Mutating a nanobody against a toxin-activating lysine-acyltransferase

The target is a toxin-activating lysine-acyltransferase from Chitinibacteraceae.

Target sequence: MTLHEAPFSGRIDVSTQIGAIAEVLARNPRYRKFQFAAIEAWLMSPILLGQTKSFFSPTGKPVAFVSWALVNAATEQRLIDDGRYILHPSEWHEGDRLVIMDFCANEGSFRSALRLLRQQHASGTLWPEARSIRSIRRNDDGTLHHVLTWYAASPAARTAPTATSALTLDEAVAS

Starting nanobody, numbered sequentially along the chain: DVQLVESGGGLVQPGGSLRLSCAASESNVRDYANAWYRQGPGEQRELVAVIDLRGEPYYADSVKGRFTISRDNAKNMVYLLMSNLRPEDTAVYYCNRPASSPWGQGTQVTVSS

Modelled complex:
């Protein structure tokens, strides 16, 4: 599926971003219980910081989005340790450890969105400030399943060896 | 391409003040979050301050209470007011937008007696 990132070139419109994300969430079974109050707790800070991307089908329908935080080591560990931890607005852009906070894709768009993110990261236009890029996968009961390190060999993120998990994002998705 | 041009650096004594400026062309600063980063000699680039779309500022611990980030929509400028400067604030300062590339040339700030 060919995806587009913005139907409205060159503009950041908070309400339009919320609407696009809400449309993606409303059609995804994992997010059926997402409450309006979570817009402020989970979405507003990354939207206001420009730390989201939305993906659109060729017909202009929003089909996927991703959001991230740039945290310090203590905050990253807290996110790993506590699946219910809610970032304070000041924590969304406080450091150089990038944590994928949400990645929601409707069926058929996930691999295409990942391909675009990988291409942009490889070209140096996406996340040049990140020392590490990680996501935290949890079981349905909230316990930690795995910490996934994205793009482990990134030159800009060389401060430590790859995380103890041996999985890349591509390997985890194949499971 | 959108470019952000940093200016206002210079040599200042400890305890002094400077205001750095970030001029945007081809875009409005009100439409983006804006951030200041710095890189000292032999160090990695680090976040200094960020201002979000609502105008809320956030600061690194090392500069809280001494630095102020602001945005002037009418002049299309982002500022970093640095007060009570210390030798460890010596660095090249960069203005950027979160998740944006490329980096500009930066502006040198040197704090020395």

All structures and binding effects described here were predicted by computation, and none was measured.

1. The first variant put alanine in place of the binder's Asp52, in CDR2, and predicted affinity decreased sharply. Asp52 had rested against the target's Leu48 and Leu49, whereas the alanine variant could not be placed reliably. A methyl group may have been too little to support this part of the loop.

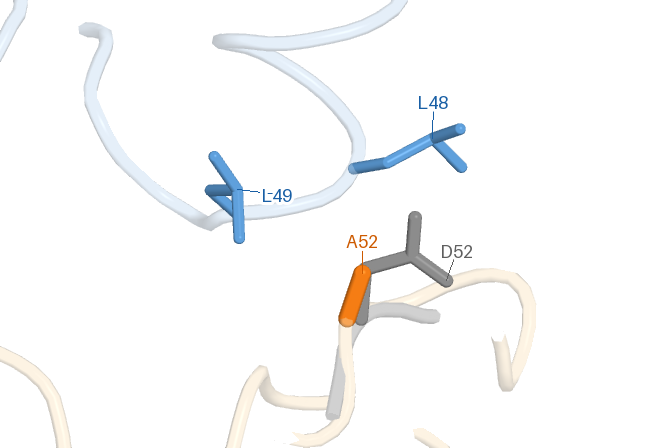
Alanine (orange) in place of Asp52 (gray), laid onto the earlier pose beside the target's Leu48 and Leu49 (blue). In every panel, a dashed line is a polar contact in that particular model; the discussion ignores those that don't recur across predictions.

2. With lysine in place of Ala99, in CDR3, the binder underperformed in silico. The alanine had touched the target's Trp68 and hydrogen-bonded through its backbone to Glu129. No dependable pose emerged with lysine, which was probably too long for the site despite the acidic neighbor.

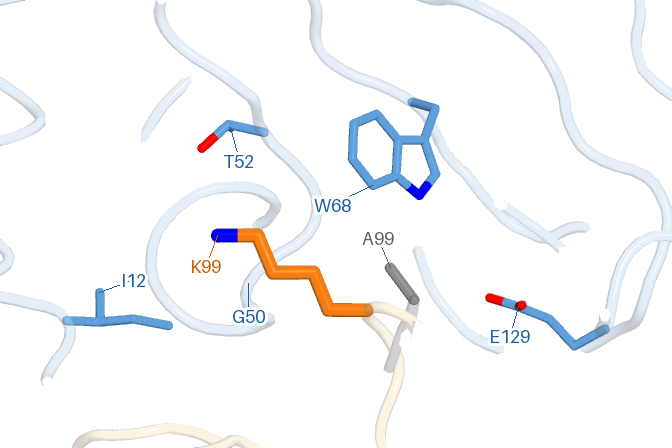
Lysine in place of Ala99, with the target's Ile12, Gly50, Thr52, Trp68 and Glu129.

3. Aspartate in place of Arg54, in CDR2, made the modelled interface deteriorate. Arginine had lain against the target's Met44 and Leu48, and the variant's position was uncertain. Aspartate lacks the long aliphatic stem that can cover such residues and also reverses the charge, so either difference could have mattered.

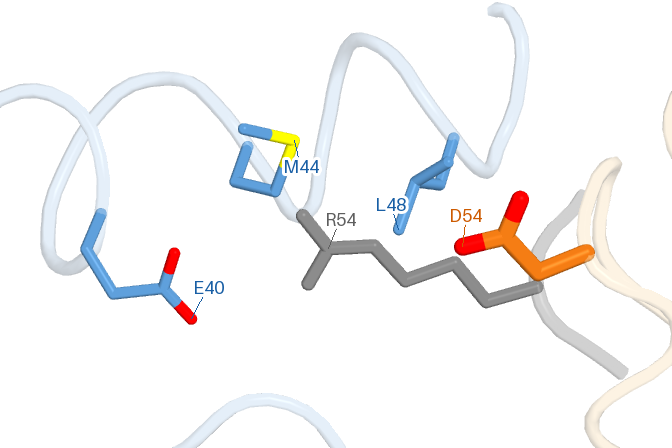
Aspartate in place of Arg54, with the target's Glu40, Met44 and Leu48.

4. Predicted affinity decreased with tryptophan in place of Tyr58, in CDR2. Tyrosine had covered the target's Pro89 and Ser90, but tryptophan kept only Ser90, and the binder's Asp52 lost contact with the target's Leu49. The larger ring system seemed to fit poorly against the proline.

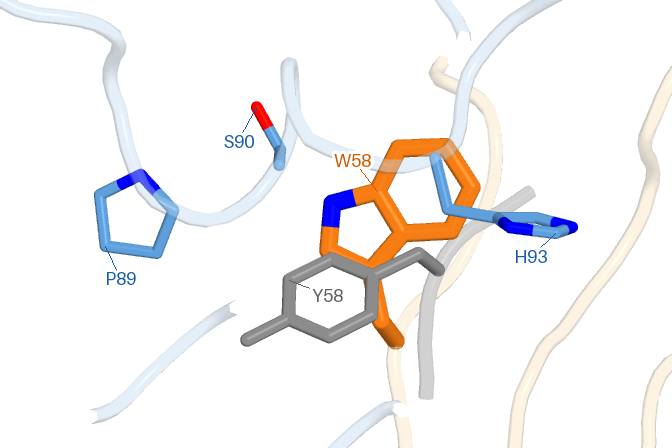
Tryptophan in place of Tyr58, with the target's Pro89, Ser90 and His93.

5. A variant with asparagine in place of Asp52 outperformed the starting design in silico and became the incumbent, the best design so far. Both residues touched the target's Leu48 and Leu49, so the contacts alone did not explain the gain. Plausibly, the amide kept the shape that alanine had lacked while removing a charge from a hydrophobic surface.

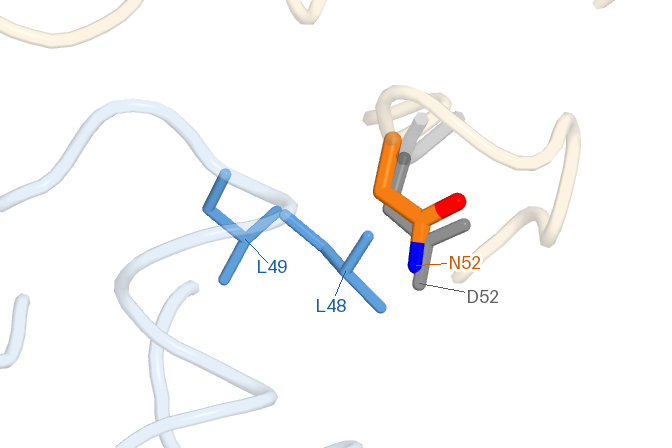
Asparagine in place of Asp52, with the target's Leu48 and Leu49.

6. The modelled interface deteriorated severely with glutamine in place of Ala35, in CDR1. Alanine had only grazed the target's His93. Glutamine pressed against it, while the binder's Pro98 lost His93 and met the target's Gly50 instead. The added bulk apparently displaced a more useful contact.

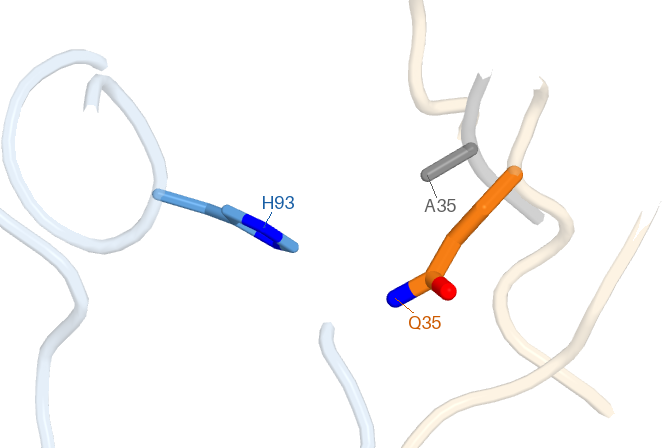
Glutamine in place of Ala35, with the target's His93.

7. Serine in place of Ala99 increased predicted affinity greatly, and this variant, which retained Asn52, became the incumbent. In the previous incumbent, alanine had touched the target's Trp68 and made backbone hydrogen bonds to Trp127 and Glu129. Serine kept all of these and added side-chain hydrogen bonds to Trp68 and Glu129. Its hydroxyl evidently reached both partners at little cost in space.

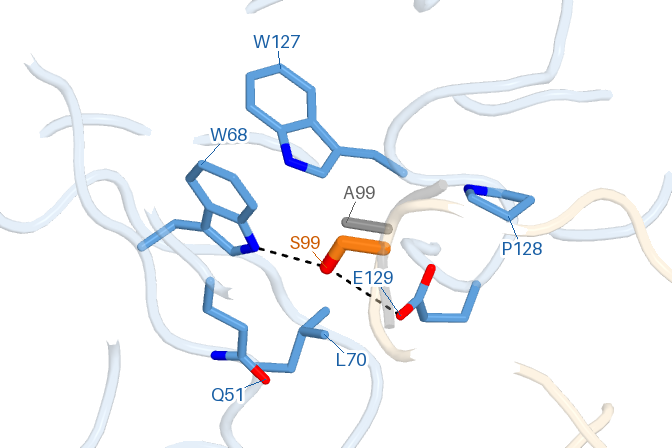
Serine in place of Ala99, with the target's Gln51, Trp68, Leu70, Trp127, Pro128 and Glu129.

8. Carrying isoleucine in place of Asp31, in CDR1, the binder underperformed the incumbent by a wide margin in silico. Aspartate had lain against the target's Arg11 and formed a salt bridge with it, while the variant found no convincing pose. A branched hydrophobic side chain may have been ill suited to this polar spot.

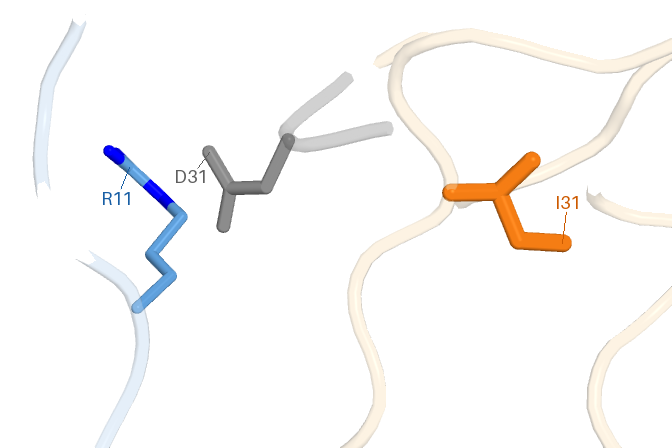
Isoleucine in place of Asp31, laid onto the earlier pose beside the target's Arg11.

9. Aspartate in place of Tyr58 brought a large decrease in predicted affinity. Like tryptophan, it kept the target's Ser90 and lost Pro89. Aromatic rings often stack well on proline, and a short, charged side chain probably offered no equivalent surface.

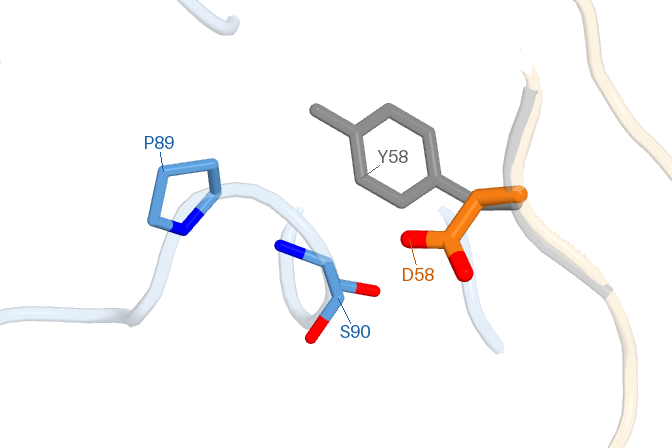
Aspartate in place of Tyr58, with the target's Pro89 and Ser90.

10. With asparagine in place of Leu53, in CDR2, the modelled interface deteriorated drastically. Leucine had nestled against the target's Leu48, and the two backbones had shared a hydrogen bond. The variant could not be positioned with confidence. Asparagine could in principle make the same backbone bond, which pointed to the hydrophobic side chain as the important part.

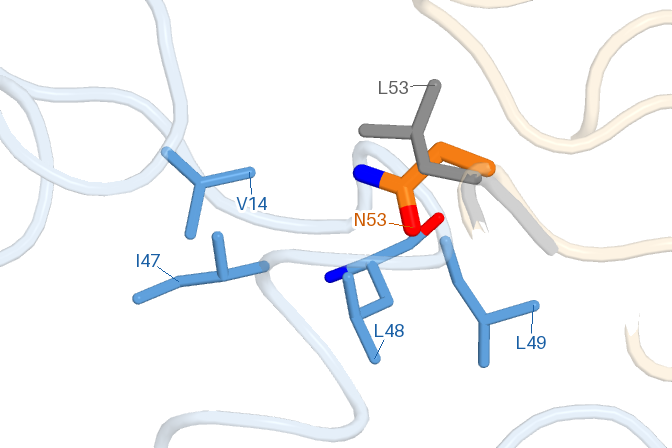
Asparagine in place of Leu53, laid onto the earlier pose with the target's Val14, Ile47, Leu48 and Leu49.

11. Predicted affinity decreased steeply with isoleucine in place of Ser99. Serine's bonds to the target's Trp68, Trp127 and Glu129 all disappeared, and isoleucine touched Gly50 instead. The binder's Pro98 gained the target's Gln51, but its Tyr37, Val50 and Asn52 lost the target's Glu129, His93 and Leu49, respectively. Bulk at this position seemed to unseat much of the interface.

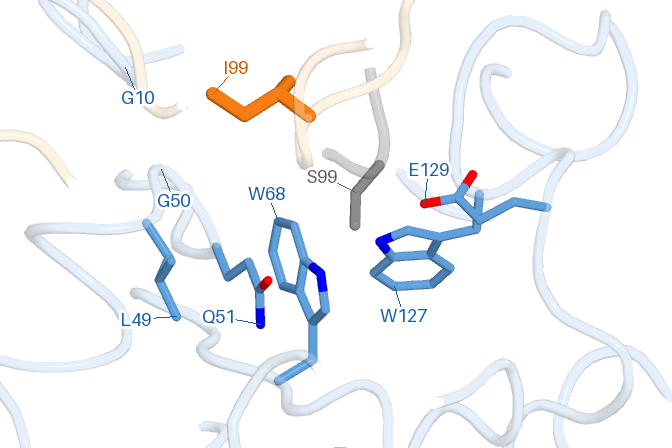
Isoleucine in place of Ser99, with the target's Gly10, Leu49, Gly50, Gln51, Trp68, Trp127 and Glu129.

12. Glycine in place of Ser101, in CDR3, improved the modelled interface, and the mutation joined Asn52 and Ser99 in a new incumbent. Serine had merely brushed the target's Thr125 and Pro128, whereas glycine formed a hydrogen bond between its backbone and that of Thr125. The binder's Pro98 also gained the target's Gln51, while its Tyr37 lost the target's Glu129. Glycine's flexibility may have let the two backbones meet.

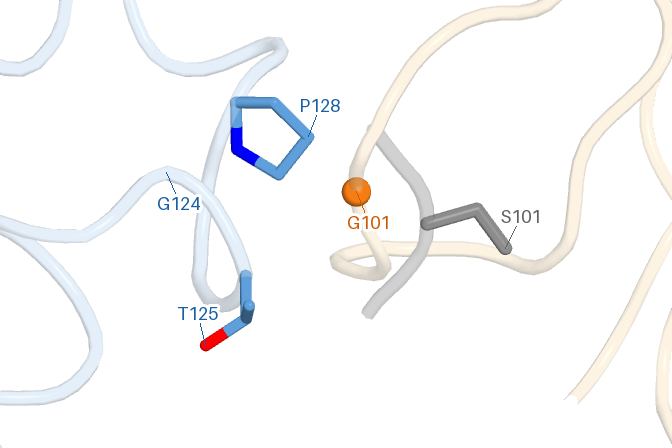
Glycine in place of Ser101, with the target's Gly124, Thr125 and Pro128.

13. Lysine in place of Asp31 left predicted affinity about the same, and the incumbent stayed. Aspartate by now touched the target's Arg11 without a salt bridge, and lysine made only a glancing contact. Since charge reversal was tolerated and isoleucine had not been, polarity appeared to matter more here than the sign of the charge.

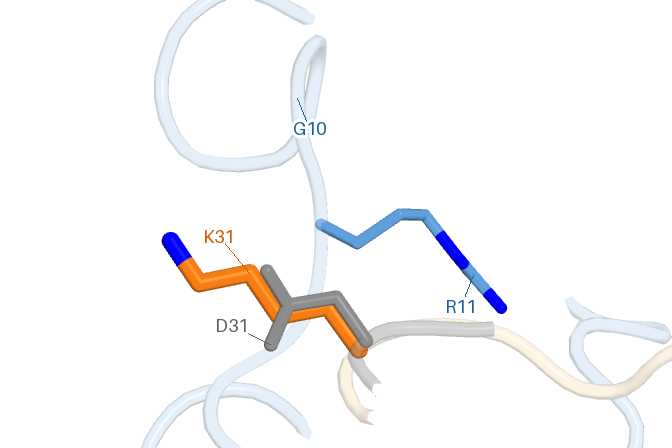
Lysine in place of Asp31, with the target's Gly10 and Arg11.

14. The variant with glycine in place of Ser99 heavily underperformed the incumbent in silico. Of serine's contacts with the target's Trp68, Trp127 and Glu129, only the backbone bond to Glu129 survived. Smallness alone was therefore insufficient: the site seemed to reward a compact side chain that could form hydrogen bonds.

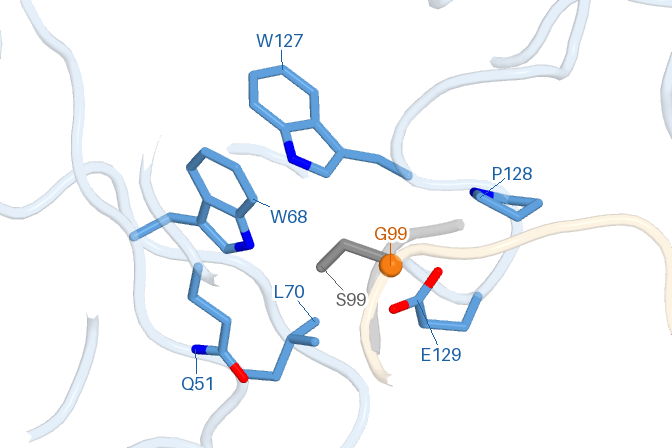
Glycine in place of Ser99, with the target's Gln51, Trp68, Leu70, Trp127, Pro128 and Glu129.

15. Phenylalanine in place of Pro102, in CDR3, caused a major deterioration of the modelled interface. Proline had only skimmed the target's Gly124, and phenylalanine found no lasting partner. The binder's Pro98 lost the target's Gln51, its Ser99 lost the side-chain bond to the target's Glu129, and its Trp103 lost contact with that same glutamate. Proline had probably served to hold the loop in shape.

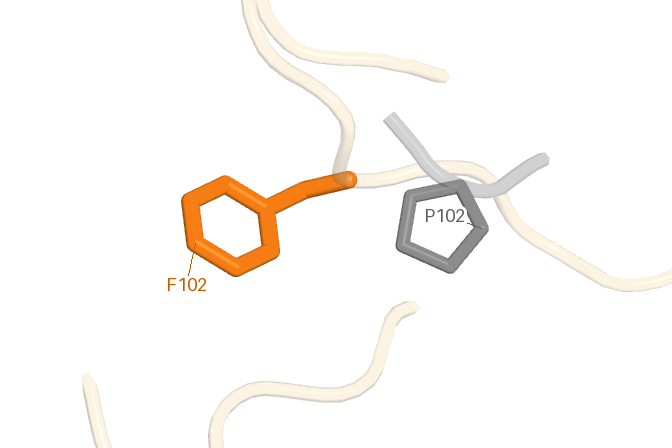
Phenylalanine in place of Pro102, with the old binder laid onto the new pose and no target residue near enough to draw.

16. With phenylalanine in place of Tyr58, predicted affinity was essentially unchanged, and the incumbent was kept. Phenylalanine covered the target's Pro89 and Ser90 just as tyrosine had. Together with the tryptophan and aspartate results, this suggested that the six-membered ring mattered and the hydroxyl was dispensable.

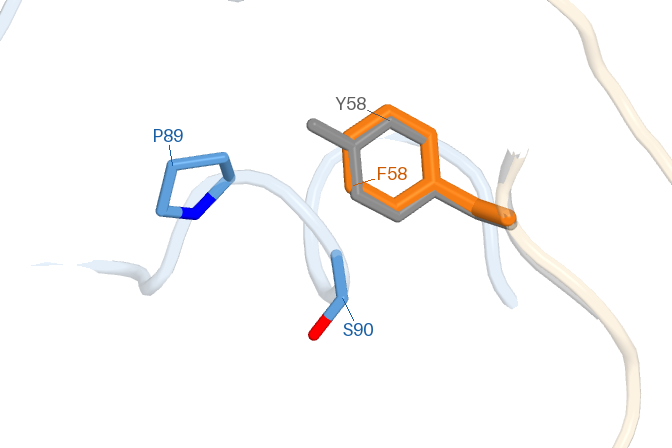
Phenylalanine in place of Tyr58, with the target's Pro89 and Ser90.

The best design overall was variant 12, with asparagine in place of Asp52, serine in place of Ala99 and glycine in place of Ser101. It far outperformed the starting nanobody in silico, and its interface was predicted with confidence.

Final sequence: DVQLVESGGGLVQPGGSLRLSCAASESNVRDYANAWYRQGPGEQRELVAVINLRGEPYYADSVKGRFTISRDNAKNMVYLLMSNLRPEDTAVYYCNRPSSGPWGQGTQVTVSS

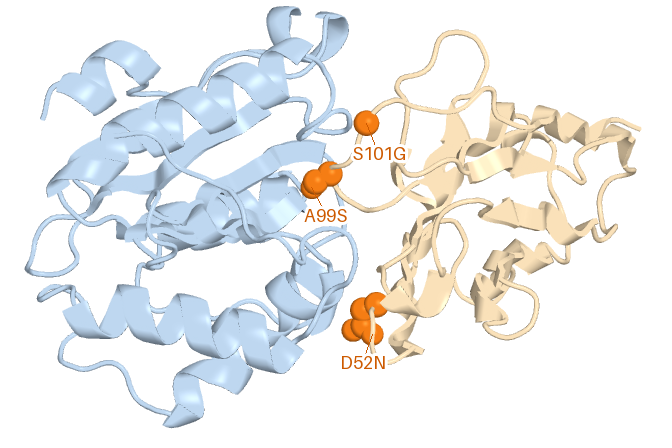
The final complex, with the target in pale blue, the binder in pale orange and the side chains that differ from the start as orange spheres.

In CDR3, the predictions favored serine at binder position 99, bonded to the target's Trp68, Trp127 and Glu129. They also favored glycine at 101, bonded to the target's Thr125, and the retention of proline at 102. In CDR2, they favored a neutral amide at 52, leucine at 53 and arginine at 54 over the target's hydrophobic Met44, Leu48 and Leu49, with tyrosine or phenylalanine at 58 over its Pro89 and Ser90.

The target's His93 was surrounded by the binder's Tyr37, Leu47, Val50 and Pro98, none of which was mutated, and beside it the predictions preferred a small alanine at binder position 35. Position 31, facing the target's Arg11, accepted either charge. The predictions argued against bulk at binder positions 35, 99 and 102, truncation to alanine at 52 or glycine at 99, and a branched hydrophobic residue at 31. They likewise disfavored a polar residue at 53, acidic residues at 52, 54 and 58, and an oversized ring at 58.